Researcher: The target is a bacterial PemK/MazF family toxin from a type II toxin-antitoxin system.

Its sequence is: MTTEPGQVYLVDLGLAAKIRPMVVVSRKDANAPRALAVCAPMTTASRGSRYEIPVGRPGFLREQSFVNLQGLQSIQYHELKRMIGRLPDKEMQEVRRGLEWVFGLAGAKA

The starting nanobody, numbered sequentially along its chain, is: QWQLVESGGGLVQAGGSLRLSCTASGFTSEIYDRGWYRQTAGNEREWVAAILDSGNTYYADSVKGRFTISRDNAKNTVYLQMNSLKPEDTAVYYCAALVEVDPTEYLLREYWGQGTPVTVSS

In silico complex, binder last:
Amino acid sequence: MTTEPGQVYLVDLGLAAKIRPMVVVSRKDANAPRALAVCAPMTTASRGSRYEIPVGRPGFLREQSFVNLQGLQSIQYHELKRMIGRLPDKEMQEVRRGLEWVFGLAGAKA
Amino acid sequence: QWQLVESGGGLVQAGGSLRLSCTASGFTSEIYDRGWYRQTAGNEREWVAAILDSGNTYYADSVKGRFTISRDNAKNTVYLQMNSLKPEDTAVYYCAALVEVDPTEYLLREYWGQGTPVTVSS
């Protein structure tokens, strides 16, 4: 299995059968050494911070939505239940800029 | 309490059609999507199709163009119209529902029906 950035999956996070949509933010790599993808959850809640990246209302979600970068998590491939959509490249550019800021990388503003 | 009741399974010849139904009742929270999975002996269940609350439909590649998922909200029922059936479609078909636990965080819980067997003879 090879994931691509911008893909949105329903993710089964384990006990209590809690499933939620998460967007893949890690690079595509057919030779990745482990069956893991780095993902961020989607939410309708925003606290007006730079952690919540607005993505509009994708057709596969019910409400105006955000990618919550503070919830960044490594997901095992077997936890990816199914793909439900993909975020457009424009929104993914903003997600990537947000990640640069979250990690304090070059080009991020204070 | 909650129920998911499948019906419409059975025996059909290759090239034939079946229509599966799944009626939901007793759920106190909103259903995000409903769909169908199938399972053959000794294998993991395979996702087949889903219909979101928005009306958007999704299909596995193996069934695209042959299967159609639809719903009747007045009856709280989803349907799987299965056309051009092949022997490899033989499986137990399960209705599944994803129900909202926390809509603010898009948290969902999955519920399963008991399954309805489908056999496609050659």
């Amino acid at each position: 299995m090879t994931t691509e950035p911008g893909q949105v999956y329903l993710v089964d996070l384990g006990l209590a059968a809690k499933i939620r949509p998460m967007v893949v933010v890690s690079r595509k790599d057919a030779n990745a050494p482990r069956a893991l993808a780095v993902c961020a959850p989607m939410t309708t809640a925003s606290r007006g911070s730079r952690y919540e990246i607005p993505v509009g209302r994708p057709g596969f979600l019910r409400e105006q939505s955000f990618v919550n970068l503070q919830g960044l998590q490594s997901i095992q491939y077997h936890e990816l239940k199914r793909m439900i959509g993909r975020l457009p490249d424009k929104e993914m550019q903003e997600v990537r800029r947000g990640l640069e800021w979250v990690f304090g990388l070059a080009g991020a503003k204070a | 309490q909650w129920q998911l009741v499948e019906s419409g399974g059975g025996l059909v010849q290759a090239g034939g059609s079946l229509r599966l139904s799944c009626t939901a009742s007793g759920f106190t929270s909103e259903i995000y999507d409903r769909g169908w999975y199938r399972q053959t002996a000794g294998n993991e269940r395979e996702w087949v199709a889903a219909i979101l609350d928005s009306g958007n439909t999704y299909y596995a590649d193996s069934v695209k163009g042959r299967f159609t998922i639809s719903r009747d909200n007045a009856k709280n029922t989803v349907y799987l119209q299965m056309n051009s059936l092949k022997p490899e479609d033989t499986a137990v078909y399960y209705c599944a529902a994803l129900v909202e636990v926390d809509p603010t965080e898009y948290l969902l819980r999955e519920y399963w029906g008991q399954g309805t067997p489908v056999t496609v003879s050659s």

Where does it sit?

Modeller: On strands and loops where the target's hydrophobic Leu10, Ile19, Phe60 and Leu61 lie among basic Lys18, Arg20, Arg62 and Arg82. All structures here, and every effect on binding, are computed rather than measured.

Researcher: Would ordering Y58W+L107I give me a better binder?

Modeller: No, a predicted equivalent, so the starting design remains the current lead. In CDR2, Trp58 keeps the hydrogen bond to target Ile84's backbone but rests against target Gly59 and Phe60 instead. In CDR3, residue 107 shifts from target Arg20 to Lys18. Binder Tyr32 and Tyr37 lose hydrogen bonds, perhaps offsetting the new packing.

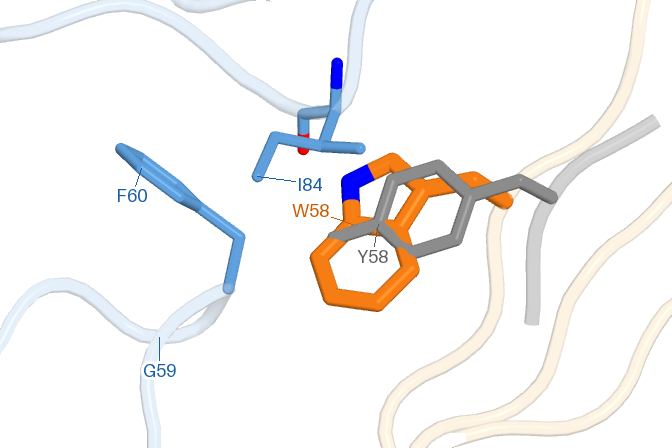
Y58W beside target Gly59, Phe60 and Ile84, with the old side chain gray, the new orange and the target's residues blue. The close-ups each come from a single predicted structure, whose polar contacts are dashed; only those that persist from model to model count as bonds in the text.

Researcher: Would D53K+L108I bind less well than the current lead?

Modeller: Yes, far less well by prediction. Binder Asp53 forms a salt bridge with target Arg62, whereas lysine finds no stable partner. Ile108 retains leucine's contacts with target Ile19, so reversing the charge beside an arginine is the likelier cause.

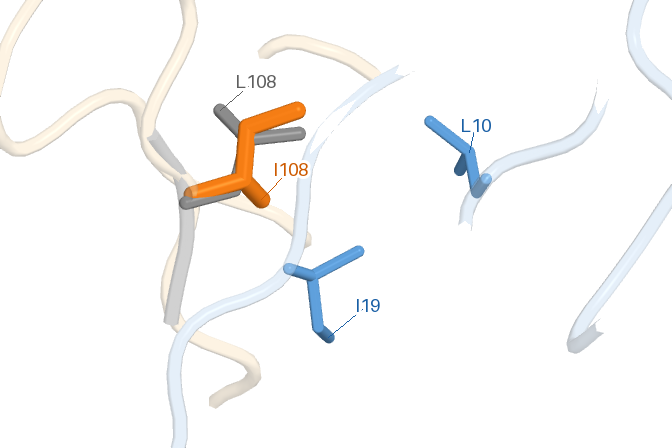
L108I beside target Leu10 and Ile19.

Researcher: How does L108Y affect affinity?

Modeller: Predicted affinity increases, making this variant the current lead. Tyrosine preserves the backbone hydrogen bond and packing with target Ile19 and also reaches target Leu10. The larger ring probably covers more of this hydrophobic patch.

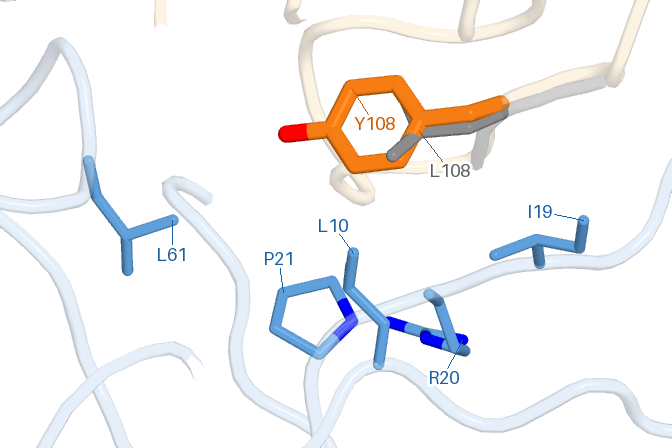
L108Y among target Leu10, Ile19, Arg20, Pro21 and Leu61.

Researcher: Does E105D tighten or loosen the modelled complex?

Modeller: It loosens it. Binder Asp105 keeps the salt bridge to target Arg20 and the hydrogen bond to target Thr43, but its backbone lets go of Arg20. Neighbouring binder Thr104 also loses backbone bonds, suggesting that the shorter acid pulls CDR3 out of position.

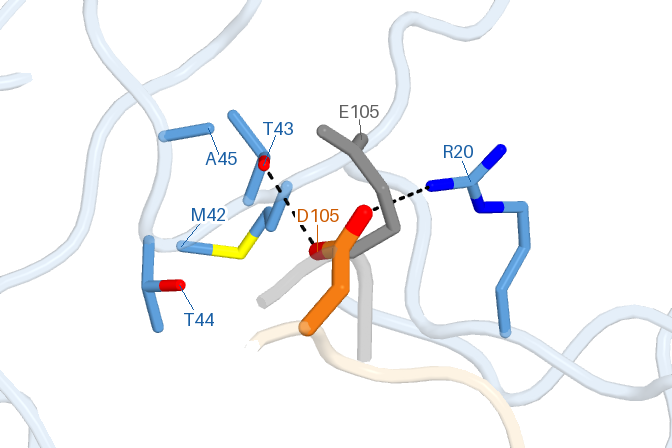
E105D near target Arg20, Thr43 and Thr44.

Researcher: Is T104D+L107E better, worse or a tie?

Modeller: Worse, as predicted. Binder Asp104 adds a backbone bond to target Ala45, and Glu107 exchanges leucine's packing against target Arg20 for salt bridges to Lys18 and Arg20. These seemingly favorable contacts do not explain the decline.

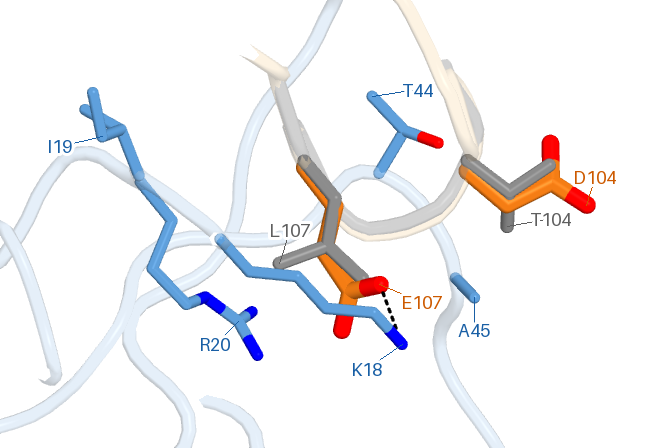
T104D+L107E near target Lys18, Arg20, Thr44 and Ala45.

Researcher: Would E30R+R109E give me a better binder?

Modeller: No, the prediction is an equivalent one, and the current lead stays. In CDR1, Arg30 replaces a salt bridge to target Arg62 with packing between like charges. Residue 109 goes from resting on target Ala17 to just grazing it and Lys18. Neither original contact seems essential.

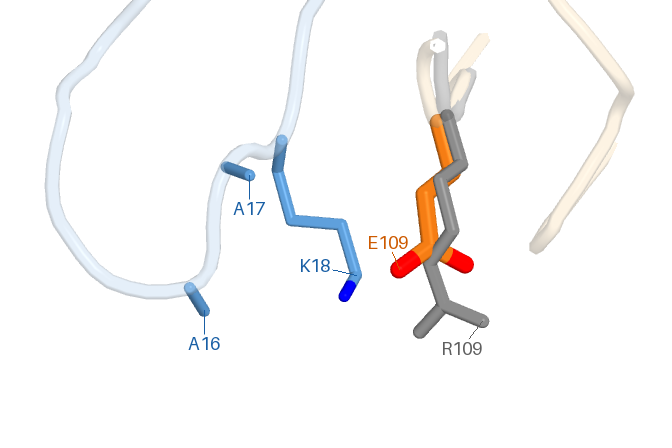
R109E beside target Ala16, Ala17 and Lys18.

Researcher: Would N56G+Y58L bind less well?

Modeller: No, about as well in the model, leaving the current lead unchanged. Binder Asn56 only brushes target Gly59 and Phe60, so glycine gives up little. Leu58 still lies against target Ile84 without tyrosine's hydrogen bond, suggesting that bond is dispensable.

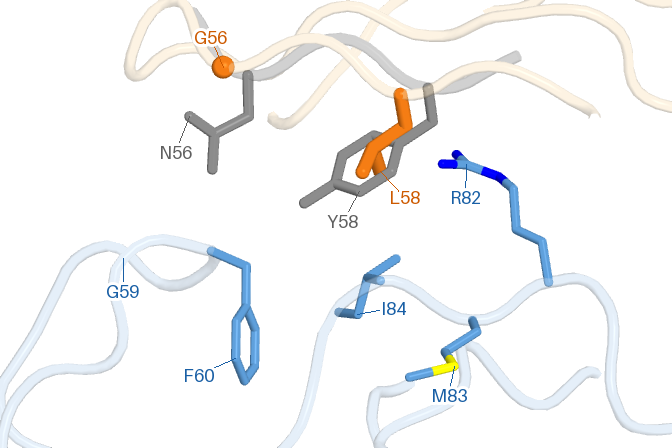
N56G+Y58L near target Gly59, Phe60 and Ile84.

Researcher: What does E30R+E100A do to affinity?

Modeller: Computed affinity decreases. Both binder glutamates surrender salt bridges to target Arg62, and a positive charge arrives beside it. Since E30R also appears in a tied variant, losing Glu100, or both acids together, is the likelier problem.

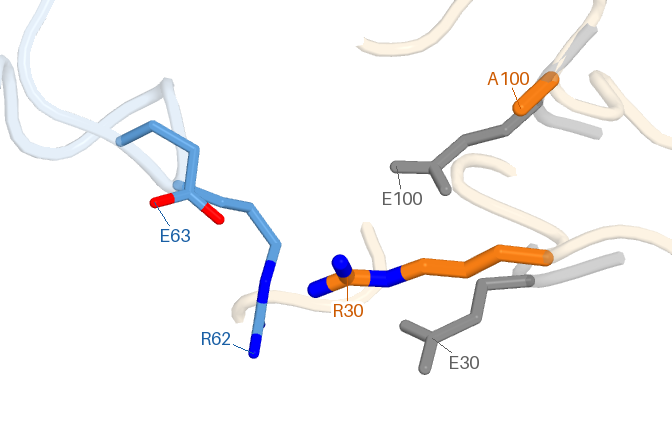
E30R+E100A beside target Arg62 and Glu63.

Researcher: Does Y108W+R109W tighten or loosen the complex?

Modeller: It loosens the modelled complex. Binder Trp108 keeps tyrosine's contacts and adds target Arg20 and Pro21, while Trp109 spreads from target Ala17 to Ala16 and Lys18. The contacts offer no clear explanation, though neighbouring bulky rings might strain the loop.

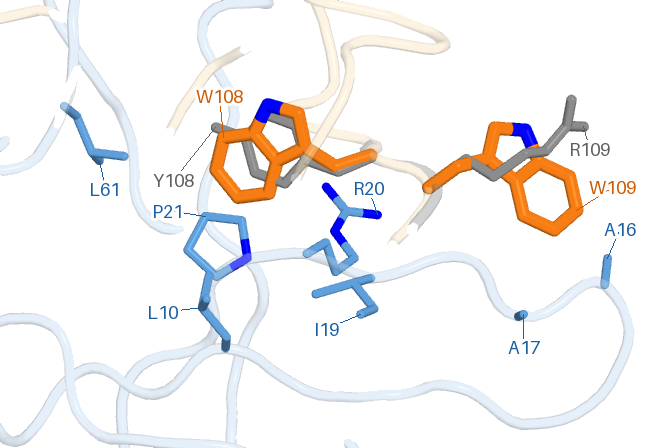
Y108W+R109W near target Leu10, Ala16, Ala17, Ile19 and Pro21.

Researcher: How would you tag Y32F+Y106R: better, worse or tie?

Modeller: Better by prediction, and it becomes the current lead. Without its hydroxyl, binder Phe32 loses the bond to target Phe60's backbone but touches target Leu61 as well as Leu10. Arg106 preserves most of tyrosine's packing and its bonds to target Glu63 and Ser65, losing Met42 but adding a bond to Thr43's backbone. Either mutation could be responsible, and the gain comes despite binder Glu100 losing its salt bridge.

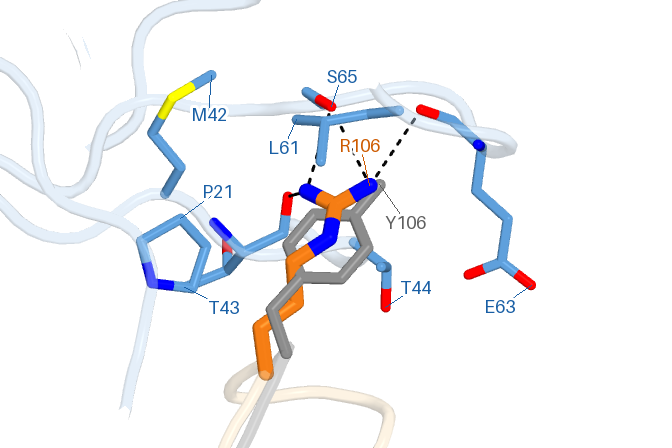
Y106R among target Pro21, Met42, Thr43, Leu61, Glu63 and Ser65.

Researcher: Would ordering D33E+S54V get me a better binder?

Modeller: Yes, a predicted improvement, carried forward as the current lead. Binder Glu33 maintains aspartate's salt bridge to target Arg82. Val54 touches target Arg62 in addition to serine's partner Phe60, and binder Glu100 regains its bridge to Arg62. Extra nonpolar surface may help, as may the longer acid; their contributions are not separated.

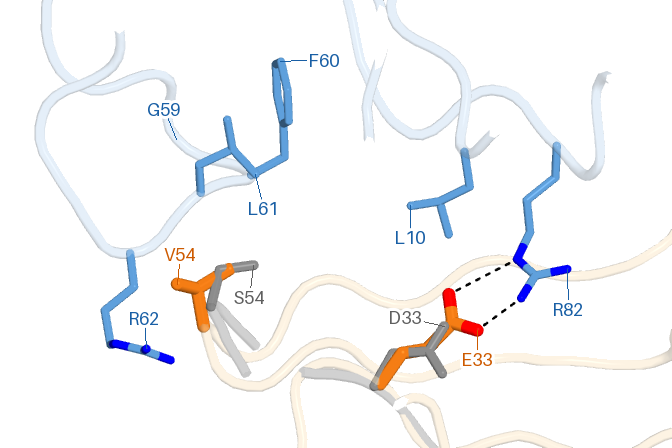
D33E+S54V near target Phe60, Arg62 and Arg82.

Researcher: Would F32Q+L107D bind less well than the current lead?

Modeller: Yes, predicted binding is far weaker. Binder Gln32 abandons target Leu10 and Leu61 for a hydrogen bond to Arg62. Asp107 bridges to target Lys18 and Arg20, while binder Glu105 loses its hold on Arg20. The variant seems to sacrifice hydrophobic packing while making acids compete for the same arginine.

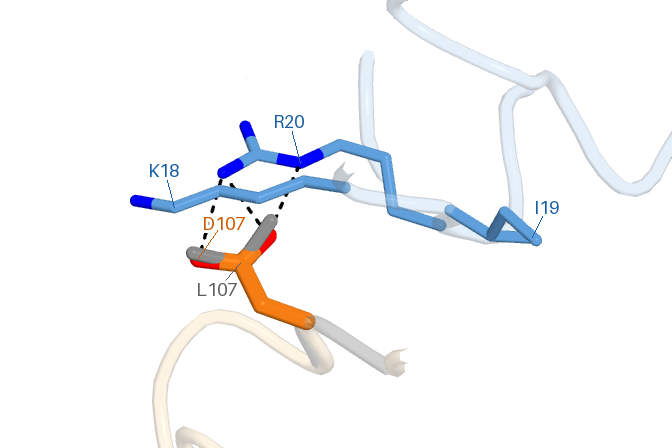
L107D beside target Lys18, Ile19 and Arg20.

Researcher: What is the effect of T104D+R106Y on affinity?

Modeller: Nothing discernible in the predictions, so the current lead stands. Binder Asp104 adds backbone bonds to target Thr43 and Ala45, while Tyr106 recovers target Met42 and loses arginine's bond to Thr43. Either side chain appears to suit position 106, which hints, without isolating it, that Y32F matters in the earlier gain.

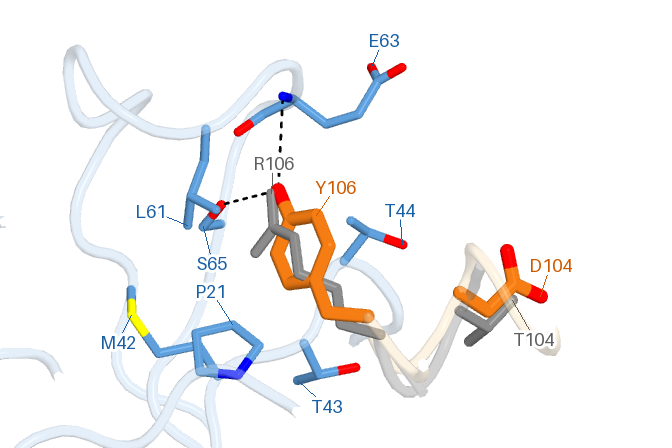
T104D+R106Y near target Met42, Thr43, Thr44 and Ser65.

Researcher: In the model, does E105T+Y108S tighten or loosen the complex?

Modeller: It loosens it. Both positions keep their backbone bonds, but binder Thr105 cannot form the salt bridge to target Arg20, and Ser108 loses the ring's packing across target Leu10, Ile19, Arg20 and Pro21. Both losses plausibly contribute.

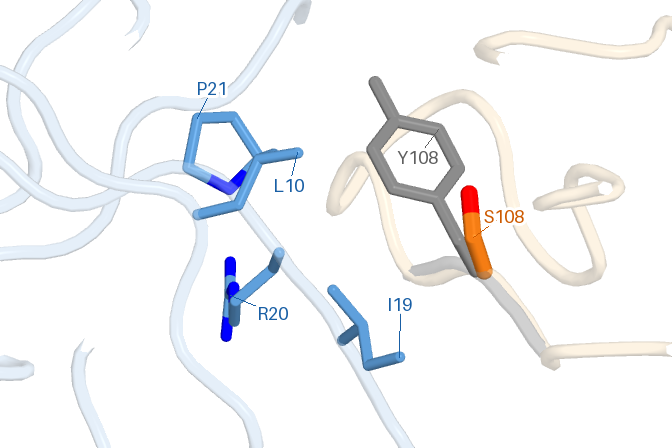
Y108S beside target Leu10, Ile19, Arg20 and Pro21.

Researcher: Better, worse or tie for T104D+R109E?

Modeller: A computed tie, so neither mutation is kept. Binder Asp104 adds packing and a backbone bond with target Ala45. Glu109 forms a salt bridge to target Lys18, where arginine only skims the nearby loop. Binder Glu100 also approaches the like-charged target Glu63, possibly cancelling any benefit.

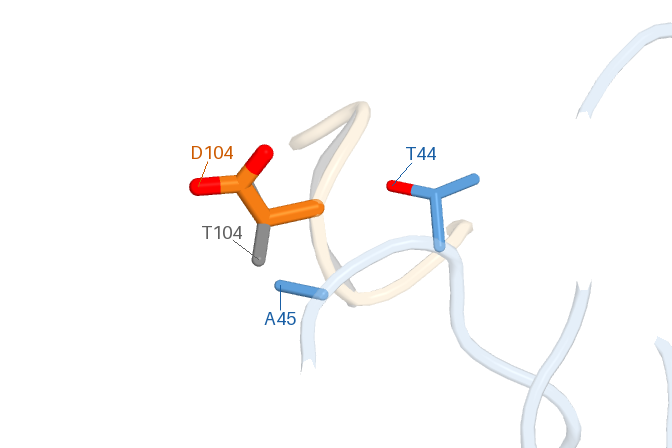
T104D beside target Thr44 and Ala45.

Researcher: Would V54Y+E105Q give me a better binder than I have now?

Modeller: No, it is expected to be worse. Binder Tyr54 keeps valine's contact with target Arg62 but loses Phe60. Neutral Gln105 retains the backbone bond to target Arg20 without the salt bridge. Either loss could account for the result.

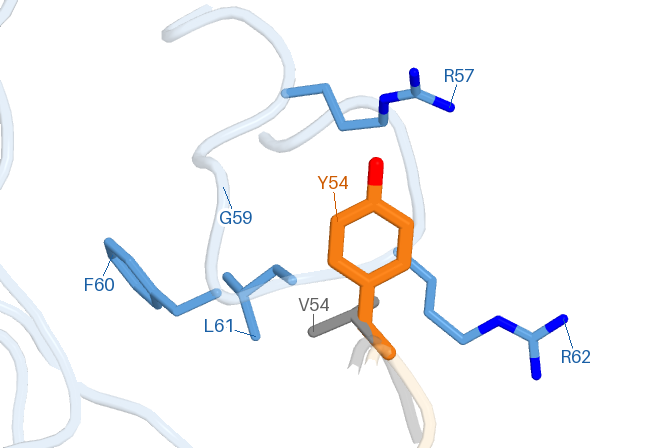
V54Y near target Gly59, Phe60 and Arg62.

Researcher: Which design comes out best overall?

Modeller: The one carrying Y32F+D33E+S54V+Y106R+L108Y, predicted to bind far better than the start, with a confidently modelled interface.

Its sequence is: QWQLVESGGGLVQAGGSLRLSCTASGFTSEIFERGWYRQTAGNEREWVAAILDVGNTYYADSVKGRFTISRDNAKNTVYLQMNSLKPEDTAVYYCAALVEVDPTERLYREYWGQGTPVTVSS

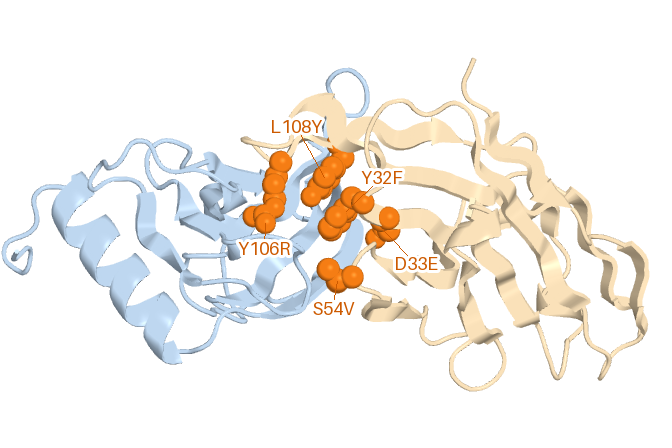
The whole final complex, with the target pale blue, the binder pale orange and side chains that differ from the start as orange spheres.

Researcher: What does this target want from a binder?

Modeller: The predictions favor acids facing its arginines: binder Glu33 at target Arg82, Asp53 and Glu100 at target Arg62, and Glu105 at target Arg20, where length seems to matter as well as charge.

They also favor fitted hydrophobic packing: binder Phe32 against target Leu10 and Leu61, Val54 against target Phe60, and Tyr108 across target Leu10 and Ile19. Only Tyr108's benefit is isolated. Binder position 106 accepts arginine or tyrosine, both large enough to pack and still hydrogen bond, while the CDR3 backbone pairs with target Ile19 and Thr44. Binder positions 30, 56 and 58 appear more tolerant.

The predictions argue against lysine at binder position 53, replacing Glu100 or Glu105, glutamine at 32, serine at 108, tryptophans at both 108 and 109, and acids at 107, although most of that evidence comes from paired mutations. Even on this basic surface, an extra salt bridge does not reliably improve predicted binding.